User: The target is a DUF4440 domain-containing protein from Myxococcales.

Target sequence: MRTHLVALLLLLSAGCTHAPSRPDAASSSDAVAARPEDVATIDGVMKAFYEVVNIAPDEPRQWARDRTLYSPWIHFVAIGKTLEVYDHPRFVASTEPLIAGGFREWEIHRTVKRYGNIAHVASTYEARTGPGEGTSGRGVNYLQLYFDGTRWWVASLVWQSEDAANPIPPELLPASQP

Starting minibinder sequence: PWLFYFRQLDAEELVEFMYKELKSFLKEGYITDEQYKEFKEKIKEAGKKYKNPDSMLKFMQKLMLEIGKLK

Predicted complex (target, then binder):
């Protein structure tokens, strides 16, 4: 009789495991660290994604805020002459030469394909390295997002800068003025 | 993100990028003709001095910082 109760309690202890919604295991700390508006909606995530890299020459970096957007196992995949894969610390370190004189990256077009709690986002950007209002270049960010029951997360980021062989297609650009 | 674009450039390509940006700063009126000529010469001398892309990227960082402080 008591053997069945012990087995039941052990099963209930094992059954207290929720479906893992965040593999980073620090789930309570990311709720404290993330701004609610940055992670409540897909639009919030994308707004924060670009805001954290708009740096005036002598402004503090928002890398702590940036980290809150991504699942802990995310890798950043840059596509170009070679494939480059970064974790978040290396992603941050690789940008230091570019931010010192000012840097802006802004979204010019977005396509969102949402299915329930998952989404693909194609986000076309322009960027400026250094001061002034001109454009230094542009490209496309592909993001995979998921909602874990509490907040949105970026699961992957893959991007490519536009070059002569790879013009950004019209469907990823703002519509022309009629 | 655009920020990784430069990690794939060699030192010569970084020089060409800096020339392009300098022309853009001049066209926008952010720098004067005199400043354009001065910075262009600095880039030319850096191109002779720095063959390693990491050292050229550090030069570009310093250059962009210097230009950004002209406000």
């Amino acid at each position: 009789m008591r053997t069945h109760l012990v087995a039941l309690l052990l099963l209930l202890s094992a059954g207290c495991t929720h479906a893992p919604s965040r593999p980073d295991a620090a789930s309570s700390s990311d709720a404290v660290a993330a701004r609610p508006e940055d992670v409540a909606t897909i639009d919030g995530v994308m707004k924060a994604f670009y805001e954290v890299v708009n740096i005036a020459p002598d402004e503090p970096r928002q890398w702590a805020r940036d980290r809150t957007l991504y699942s802990p196992w995310i890798h950043f995949v840059a596509i170009g002459k070679t494939l480059e894969v970064y974790d978040h610390p290396r992603f941050v370190a690789s940008t230091e030469p570019l931010i010192a004189g000012g840097f802006r990256e802004w979204e010019i077009h977005r396509t969102v394909k949402r299915y329930g709690n998952i989404a693909h986002v194609a986000s076309t950007y322009e960027a400026r390295t250094g001061p002034g209002e001109g454009t230094s270049g542009r490209g496309v960010n592909y993001l995979q997002l998921y909602f874990d029951g509490t907040r949105w997360w970026v699961a992957s980021l893959v991007w490519q800068s536009e070059d002569a062989a790879n013009p950004i297609p019209p469907e990823l650009l703002p519509a022309s003025q009629p | 993100p655009w920020l990784f674009y430069f990690r794939q450039l060699d030192a010569e390509e970084l020089v060409e990028f800096m020339y392009k940006e300098l022309k853009s700063f001049l066209k926008e009126g952010y720098i004067t003709d005199e400043q354009y000529k001065e910075f262009k010469e600095k880039i030319k001398e850096a191109g002779k001095k720095y063959k390693n892309p990491d050292s050229m990227l550090k030069f570009m960082q310093k250059l962009m910082l210097e230009i950004g402080k002209l406000k």

Expert: All structures and effects here are computational predictions, assessed at the binding interface rather than measured.

User: What does p.Pro1Phe + p.Trp2Phe + p.Gln61Asn do to the binder? Pro1 touches target Phe91, Leu157 and Trp159, Trp2 lies against Phe103 and Tyr125, and Gln61 meets Pro97.

Expert: The predicted effect is positive, making this the best design so far. Phe1 additionally reaches target Phe49 and Val53, Phe2 keeps its aromatic neighbours but loses a hydrogen bond to Thr129, and Asn61 hydrogen-bonds to Pro97's backbone. Fuller hydrophobic packing may help, though no mutation is isolated.

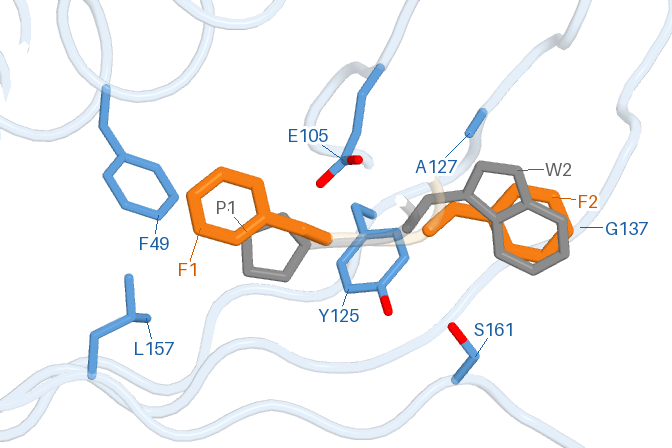
Binder p.Pro1Phe + p.Trp2Phe, old side chains gray and new ones orange, with target Phe49, Tyr125 and Leu157 in blue. These views use one predicted model apiece and draw its polar contacts as dashes; the text follows the consensus of the predictions, so the two can differ.

User: Building on that, what about p.Phe2Tyr + p.Phe6Tyr + p.Ser24Trp? Phe2 contacts target Phe103, Phe6 touches Thr129, and Ser24 hydrogen-bonds to Arg128.

Expert: This mutant comes out behind in the prediction. Both tyrosines form new hydrogen bonds, but Tyr2 leaves target Phe103, and Trp24 rests against Arg128 without bonding. Those losses may outweigh the gains.

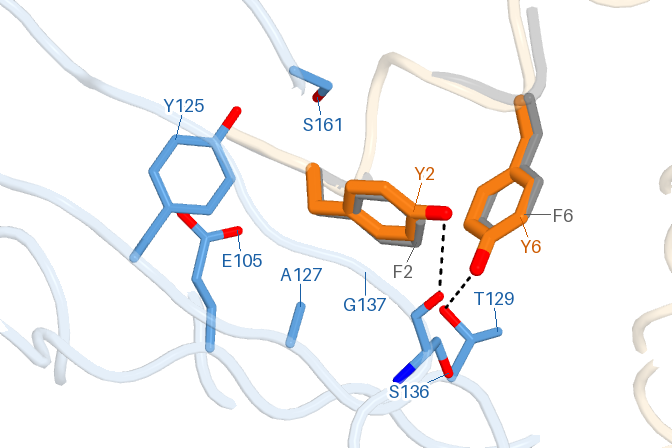
Binder p.Phe2Tyr + p.Phe6Tyr with target Tyr125, Thr129 and Ser136.

User: And p.Gln8Asn + p.Phe25Pro + p.Ile67Thr? Gln8 hydrogen-bonds to target Lys81 and Thr82, Phe25 covers Arg128 and Pro131, and Ile67 also meets Pro131.

Expert: It is predicted to be strongly deleterious. Asn8 and Thr67 keep similar contacts, but Pro25 only grazes the target, and binder Glu28 loses its salt bridge to target Arg128. Proline may disturb the second helix.

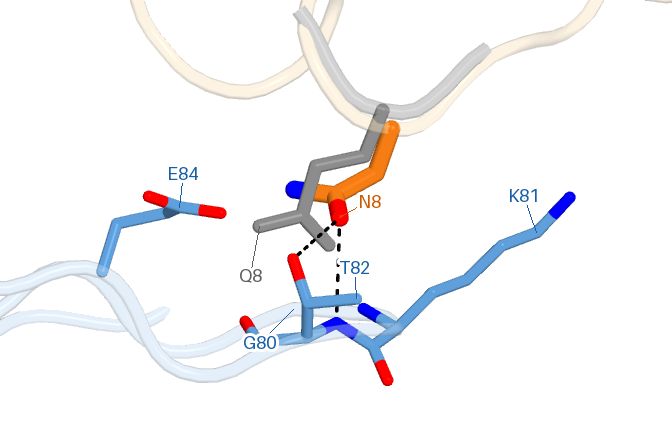
Binder p.Gln8Asn beside target Gly80, Lys81 and Thr82.

User: How does p.Phe4Gln + p.Gln8Glu + p.Asn61Phe fare? Phe4 sits among target Tyr86, Phe91 and Trp159, Gln8 holds the Lys81 loop, and Asn61 bonds to Pro97.

Expert: It is predicted to bind more weakly. Gln4 gains hydrogen bonds, but Glu8 loses those to target Thr82, and Phe61 gives up the Pro97 bond while touching Leu98 and Thr129. Removing a ring from aromatic surroundings may also cost something.

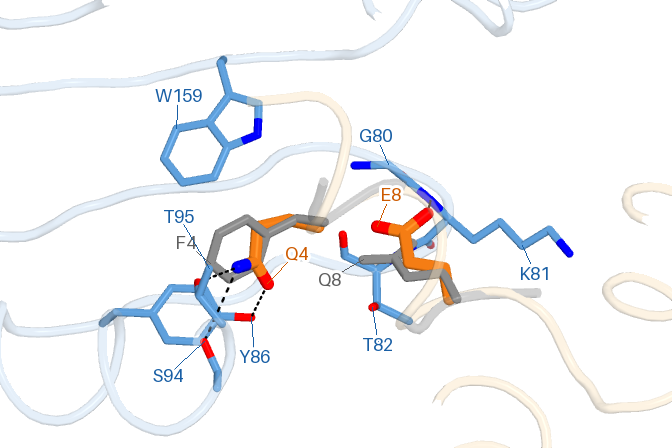
Binder p.Phe4Gln + p.Gln8Glu with target Thr82, Tyr86 and Trp159.

User: What about p.Phe2Ser + p.Glu28Thr? Phe2 spans target Phe103, Tyr125 and Ala127, while Glu28 pairs with Arg128 and hydrogen-bonds to the Glu133 and Gly134 backbone.

Expert: The predicted effect is strongly negative. Ser2 retains only part of the ring's packing, and Thr28 has no stable target contact. Both side chains are probably too small.

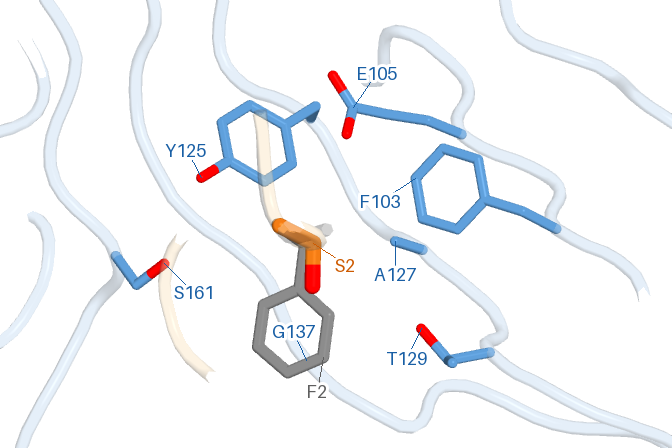
Binder p.Phe2Ser among target Phe103, Tyr125 and Ala127.

User: And p.Glu28Tyr + p.Asn61Met, replacing partners of target Arg128 and Pro97?

Expert: This comes out far behind in the prediction. Tyr28 leans on target Glu133 and Met61 on Leu98. Such packing apparently cannot replace the lost salt bridge and hydrogen bonds.

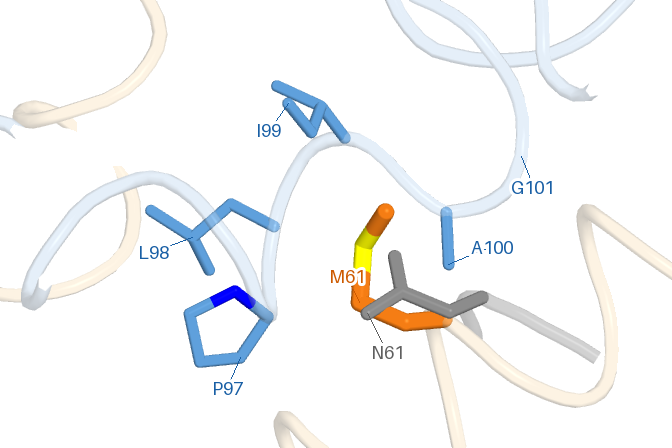
Binder p.Asn61Met near target Pro97 and Leu98.

User: What does p.Arg7Lys do? Arg7, in the first helix, touches target Leu98.

Expert: It is predicted to be neutral and is not kept. Lys7 preserves that contact, plausibly because it is similarly long and flexible.

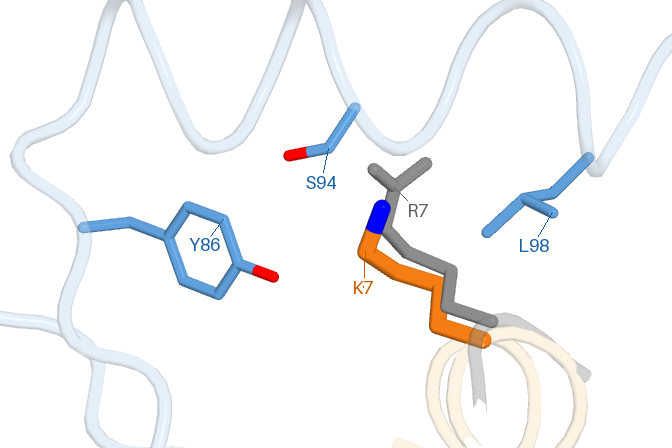
Binder p.Arg7Lys with target Tyr86, Ser94 and Leu98.

User: How about p.Glu28Asn alone? Glu28 links target Arg128 with the Glu133 loop.

Expert: The mutation is predicted to be harmful. Asn28 makes no lasting target contact. This isolates position 28 and suggests that glutamate's charge, reach or both matter.

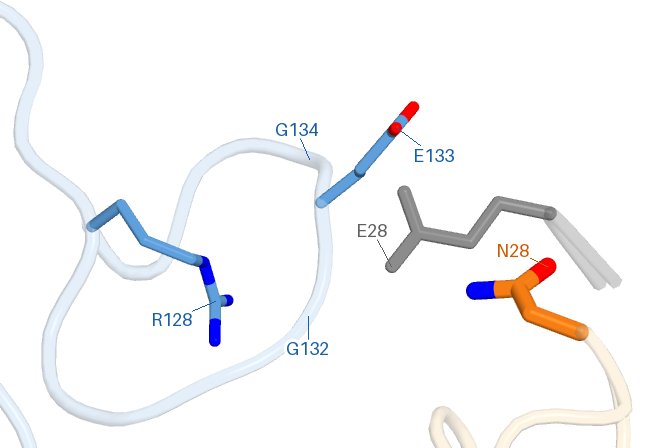
Binder p.Glu28Asn with target Arg128, Glu133 and Gly134.

User: And p.Gln8Leu? Gln8 hydrogen-bonds to target Lys81 and Thr82.

Expert: The predicted effect is negative. Leu8 lies against target Ala78, Ile79, Gly80 and Glu84, but the hydrogen bonds disappear. This loop seems to prefer a partner that can bond to its backbone.

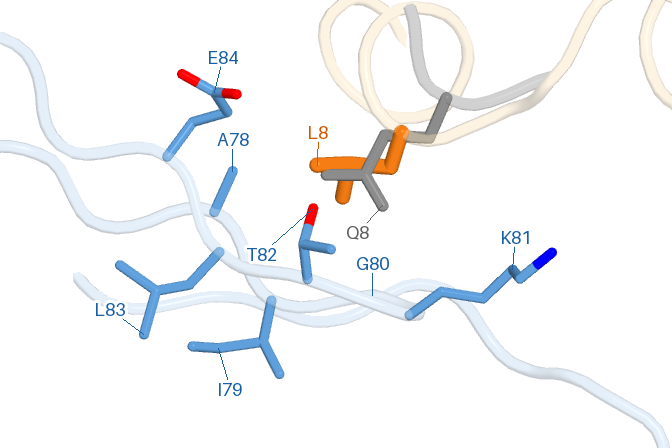
Binder p.Gln8Leu alongside target Ala78 through Glu84.

User: What happens with p.Phe2Asn + p.Leu3Val + p.Phe4His? Phe2 contacts target Phe103 and Tyr125, Leu3 meets Thr95, Leu98, Ile99 and Phe103, and Phe4 touches Phe91 and Trp159.

Expert: The mutant is predicted to bind much more weakly. Asn2 loses target Phe103 and Val3 loses Thr95. New hydrogen bonds from Asn2 and His4 probably cannot repay the reduced hydrophobic burial.

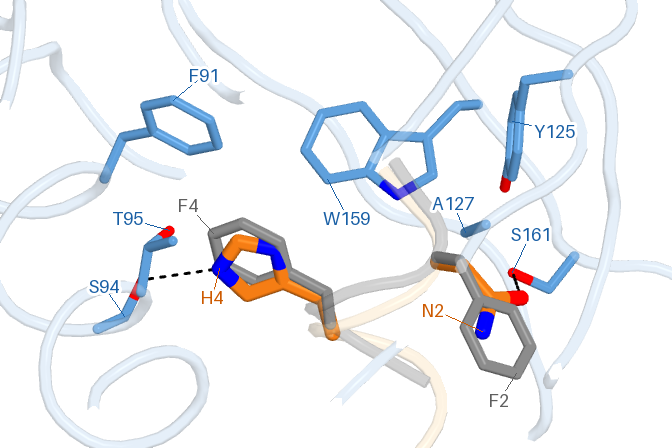
Binder p.Phe2Asn + p.Phe4His with target Phe91, Tyr125 and Trp159.

User: What about p.Tyr30Trp? This loop residue rests on target Pro131 and Gly132.

Expert: It is predicted to be harmless, but is not carried forward. Trp30 covers the same residues, suggesting that either large ring serves.

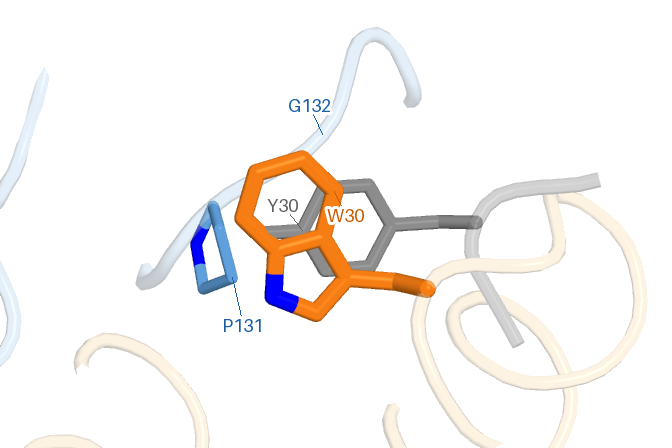
Binder p.Tyr30Trp beside target Pro131 and Gly132.

User: And p.Glu28Tyr + p.Gly68Phe? Glu28 pairs with target Arg128, while Gly68 just brushes Pro131.

Expert: The pair is predicted to be very harmful. Phe68 settles against target Pro131 and Tyr28 against Glu133. Losing glutamate's polar contacts is again a likely cause, though Phe68 may contribute.

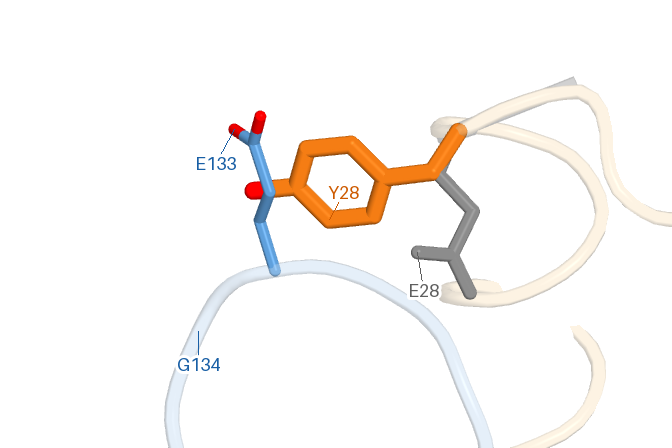
Binder p.Glu28Tyr near target Glu133 and Gly134, with the old binder laid onto the new pose.

User: How does p.Phe25Ile + p.Leu57Ile do? Phe25 touches target Arg128 and Pro131, and Leu57 touches Leu98.

Expert: It comes out level in the prediction and is not kept. Ile25 loses target Arg128 but retains Pro131, and Ile57 retains Leu98. Other hydrophobic side chains may suffice here.

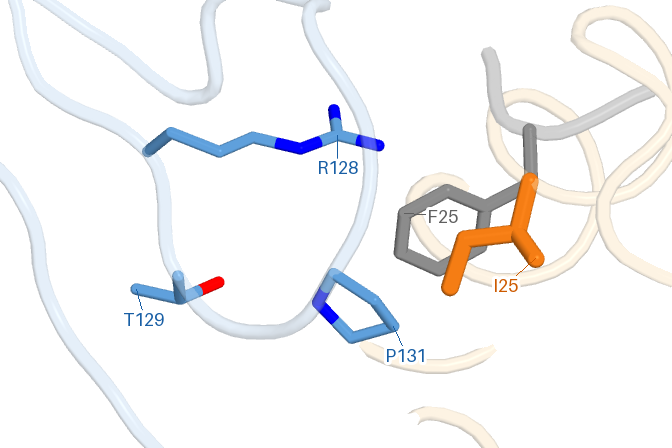
Binder p.Phe25Ile with target Arg128, Thr129 and Pro131.

User: What about p.Met64Asn? Met64, in the fourth helix, contacts target Gly130.

Expert: It is predicted to be beneficial and joins the best design so far. Asn64 touches target Gly101 and Pro131 as well as Gly130. A compact polar side chain may suit these loops' exposed backbone, although it makes no hydrogen bond to the target that would explain the gain.

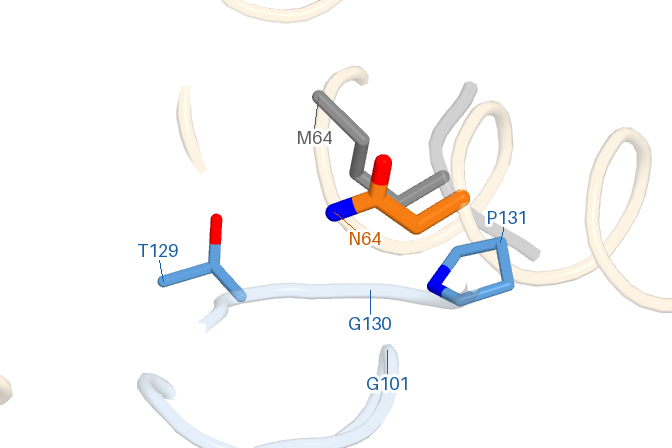
Binder p.Met64Asn among target Gly101, Gly130 and Pro131.

User: From there, what does p.Phe2Ile + p.Leu3Phe + p.Glu28Asp do? Phe2 meets target Tyr125, Leu3 lies against Leu98 and Ile99, and Glu28 pairs with Arg128.

Expert: It is predicted to be deleterious. Phe3 adds target Val53 and Phe91, and Ile2 keeps much of the packing, but Asp28 only skims Glu133. Aspartate seems too short for the salt bridge, though its effect is not isolated.

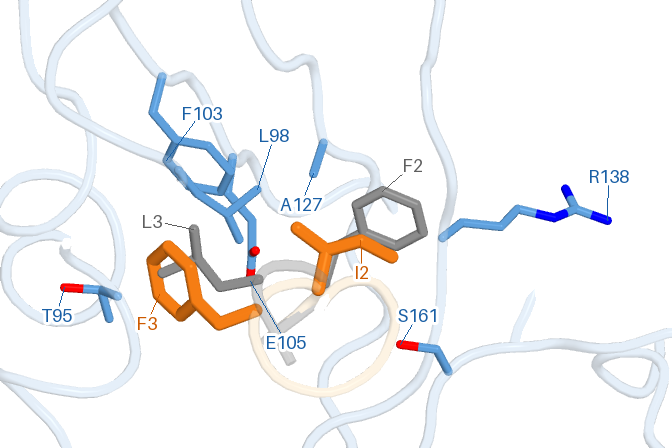
Binder p.Phe2Ile + p.Leu3Phe with target Leu98, Phe103 and Ala127.

User: And p.Phe6Gln + p.Tyr30His? Phe6 touches target Thr129, and Tyr30 covers Pro131 and Gly132.

Expert: The predicted effect is sharply negative. Gln6 hydrogen-bonds to target Thr129, while His30 loses Pro131. Either position, or both, may need a larger nonpolar face.

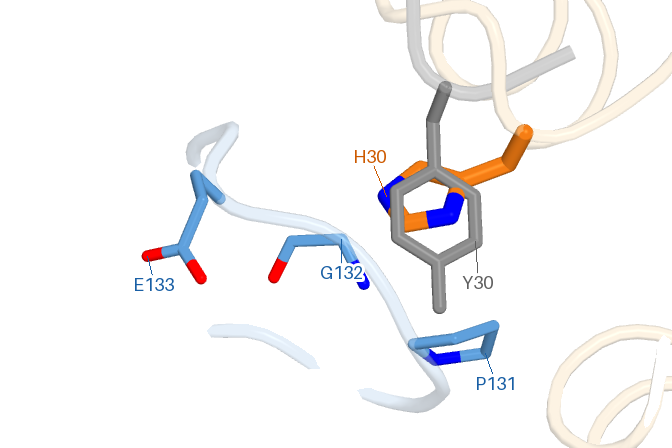
Binder p.Tyr30His near target Pro131, Gly132 and Glu133.

User: What does p.Arg7Lys do in this background? Arg7 now forms a salt bridge with target Glu84, hydrogen-bonds to Tyr86 and touches Leu98.

Expert: It is predicted to be neutral, leaving the best design so far unchanged. Lys7 keeps all these contacts, so either positive side chain appears adequate.

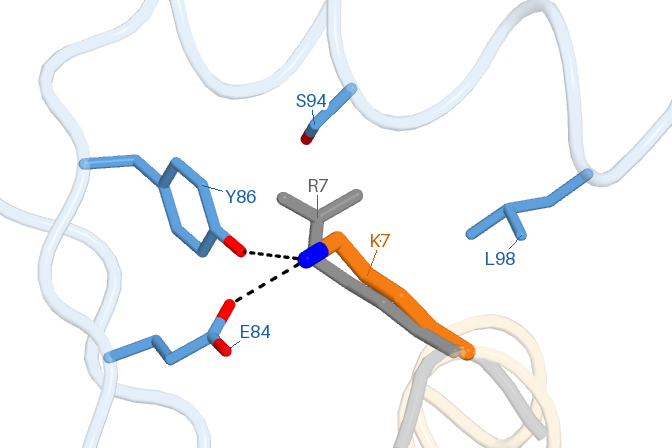
Binder p.Arg7Lys with target Glu84, Tyr86 and Leu98.

User: And p.Leu3Phe + p.Arg7Lys? Leu3 contacts target Thr95, Leu98, Ile99 and Phe103, while Arg7 engages Glu84, Tyr86 and Leu98.

Expert: This mutant is predicted to bind more tightly, and both mutations are kept. Phe3 adds target Phe91, while Lys7 retains the salt bridge but not the Tyr86 bond. Binder Phe4 shifts from target Tyr86 and Phe91 toward Ile79 and Glu84. Since p.Arg7Lys alone is neutral, the gain probably comes from Phe3 filling its hydrophobic site more fully.

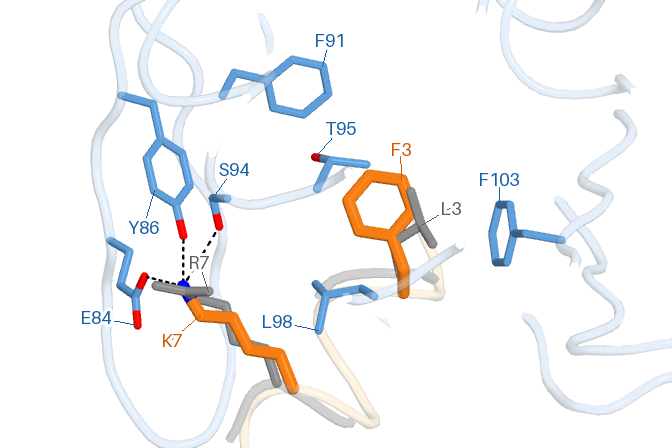
Binder p.Leu3Phe + p.Arg7Lys with target Glu84, Phe91 and Phe103.

User: Which design is best overall?

Expert: The one carrying p.Pro1Phe + p.Trp2Phe + p.Leu3Phe + p.Arg7Lys + p.Gln61Asn + p.Met64Asn. It comes out far ahead of the start in the prediction, with a confidently modelled interface.

Final sequence: FFFFYFKQLDAEELVEFMYKELKSFLKEGYITDEQYKEFKEKIKEAGKKYKNPDSMLKFMNKLNLEIGKLK

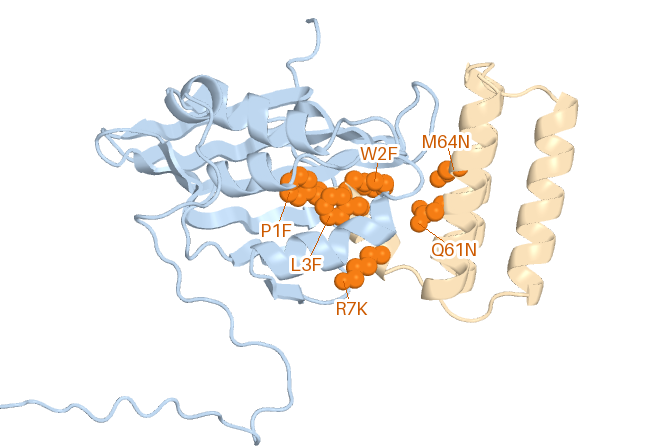
The final complex, target pale blue and binder pale orange, with side chains that differ from the start as orange spheres.

User: What does this target want from a binder?

Expert: The predictions favor phenylalanines at binder positions 1 to 3, against the hydrophobic surface around target Phe49, Phe91, Phe103, Tyr125 and Trp159. They also lean toward large aromatic rings at binder positions 4, 6 and 30, though that evidence comes mostly from combined mutations.

Around this core, they favor specific polar partners: binder Glu28 for target Arg128 and the neighbouring loop backbone, and binder Gln8 for target Lys81 and Thr82. Binder position 7 takes either arginine or lysine opposite target Glu84, and asparagines at binder positions 61 and 64 suit the region around target Pro97, Gly101 and Gly130.

They disfavor replacing binder Glu28 or putting leucine at position 8, as well as mutants with small polar residues at position 2 or proline at helical position 25. Extra hydrogen bonds do not appear to make up for lost aromatic packing, nor extra packing for the loss of those polar anchors.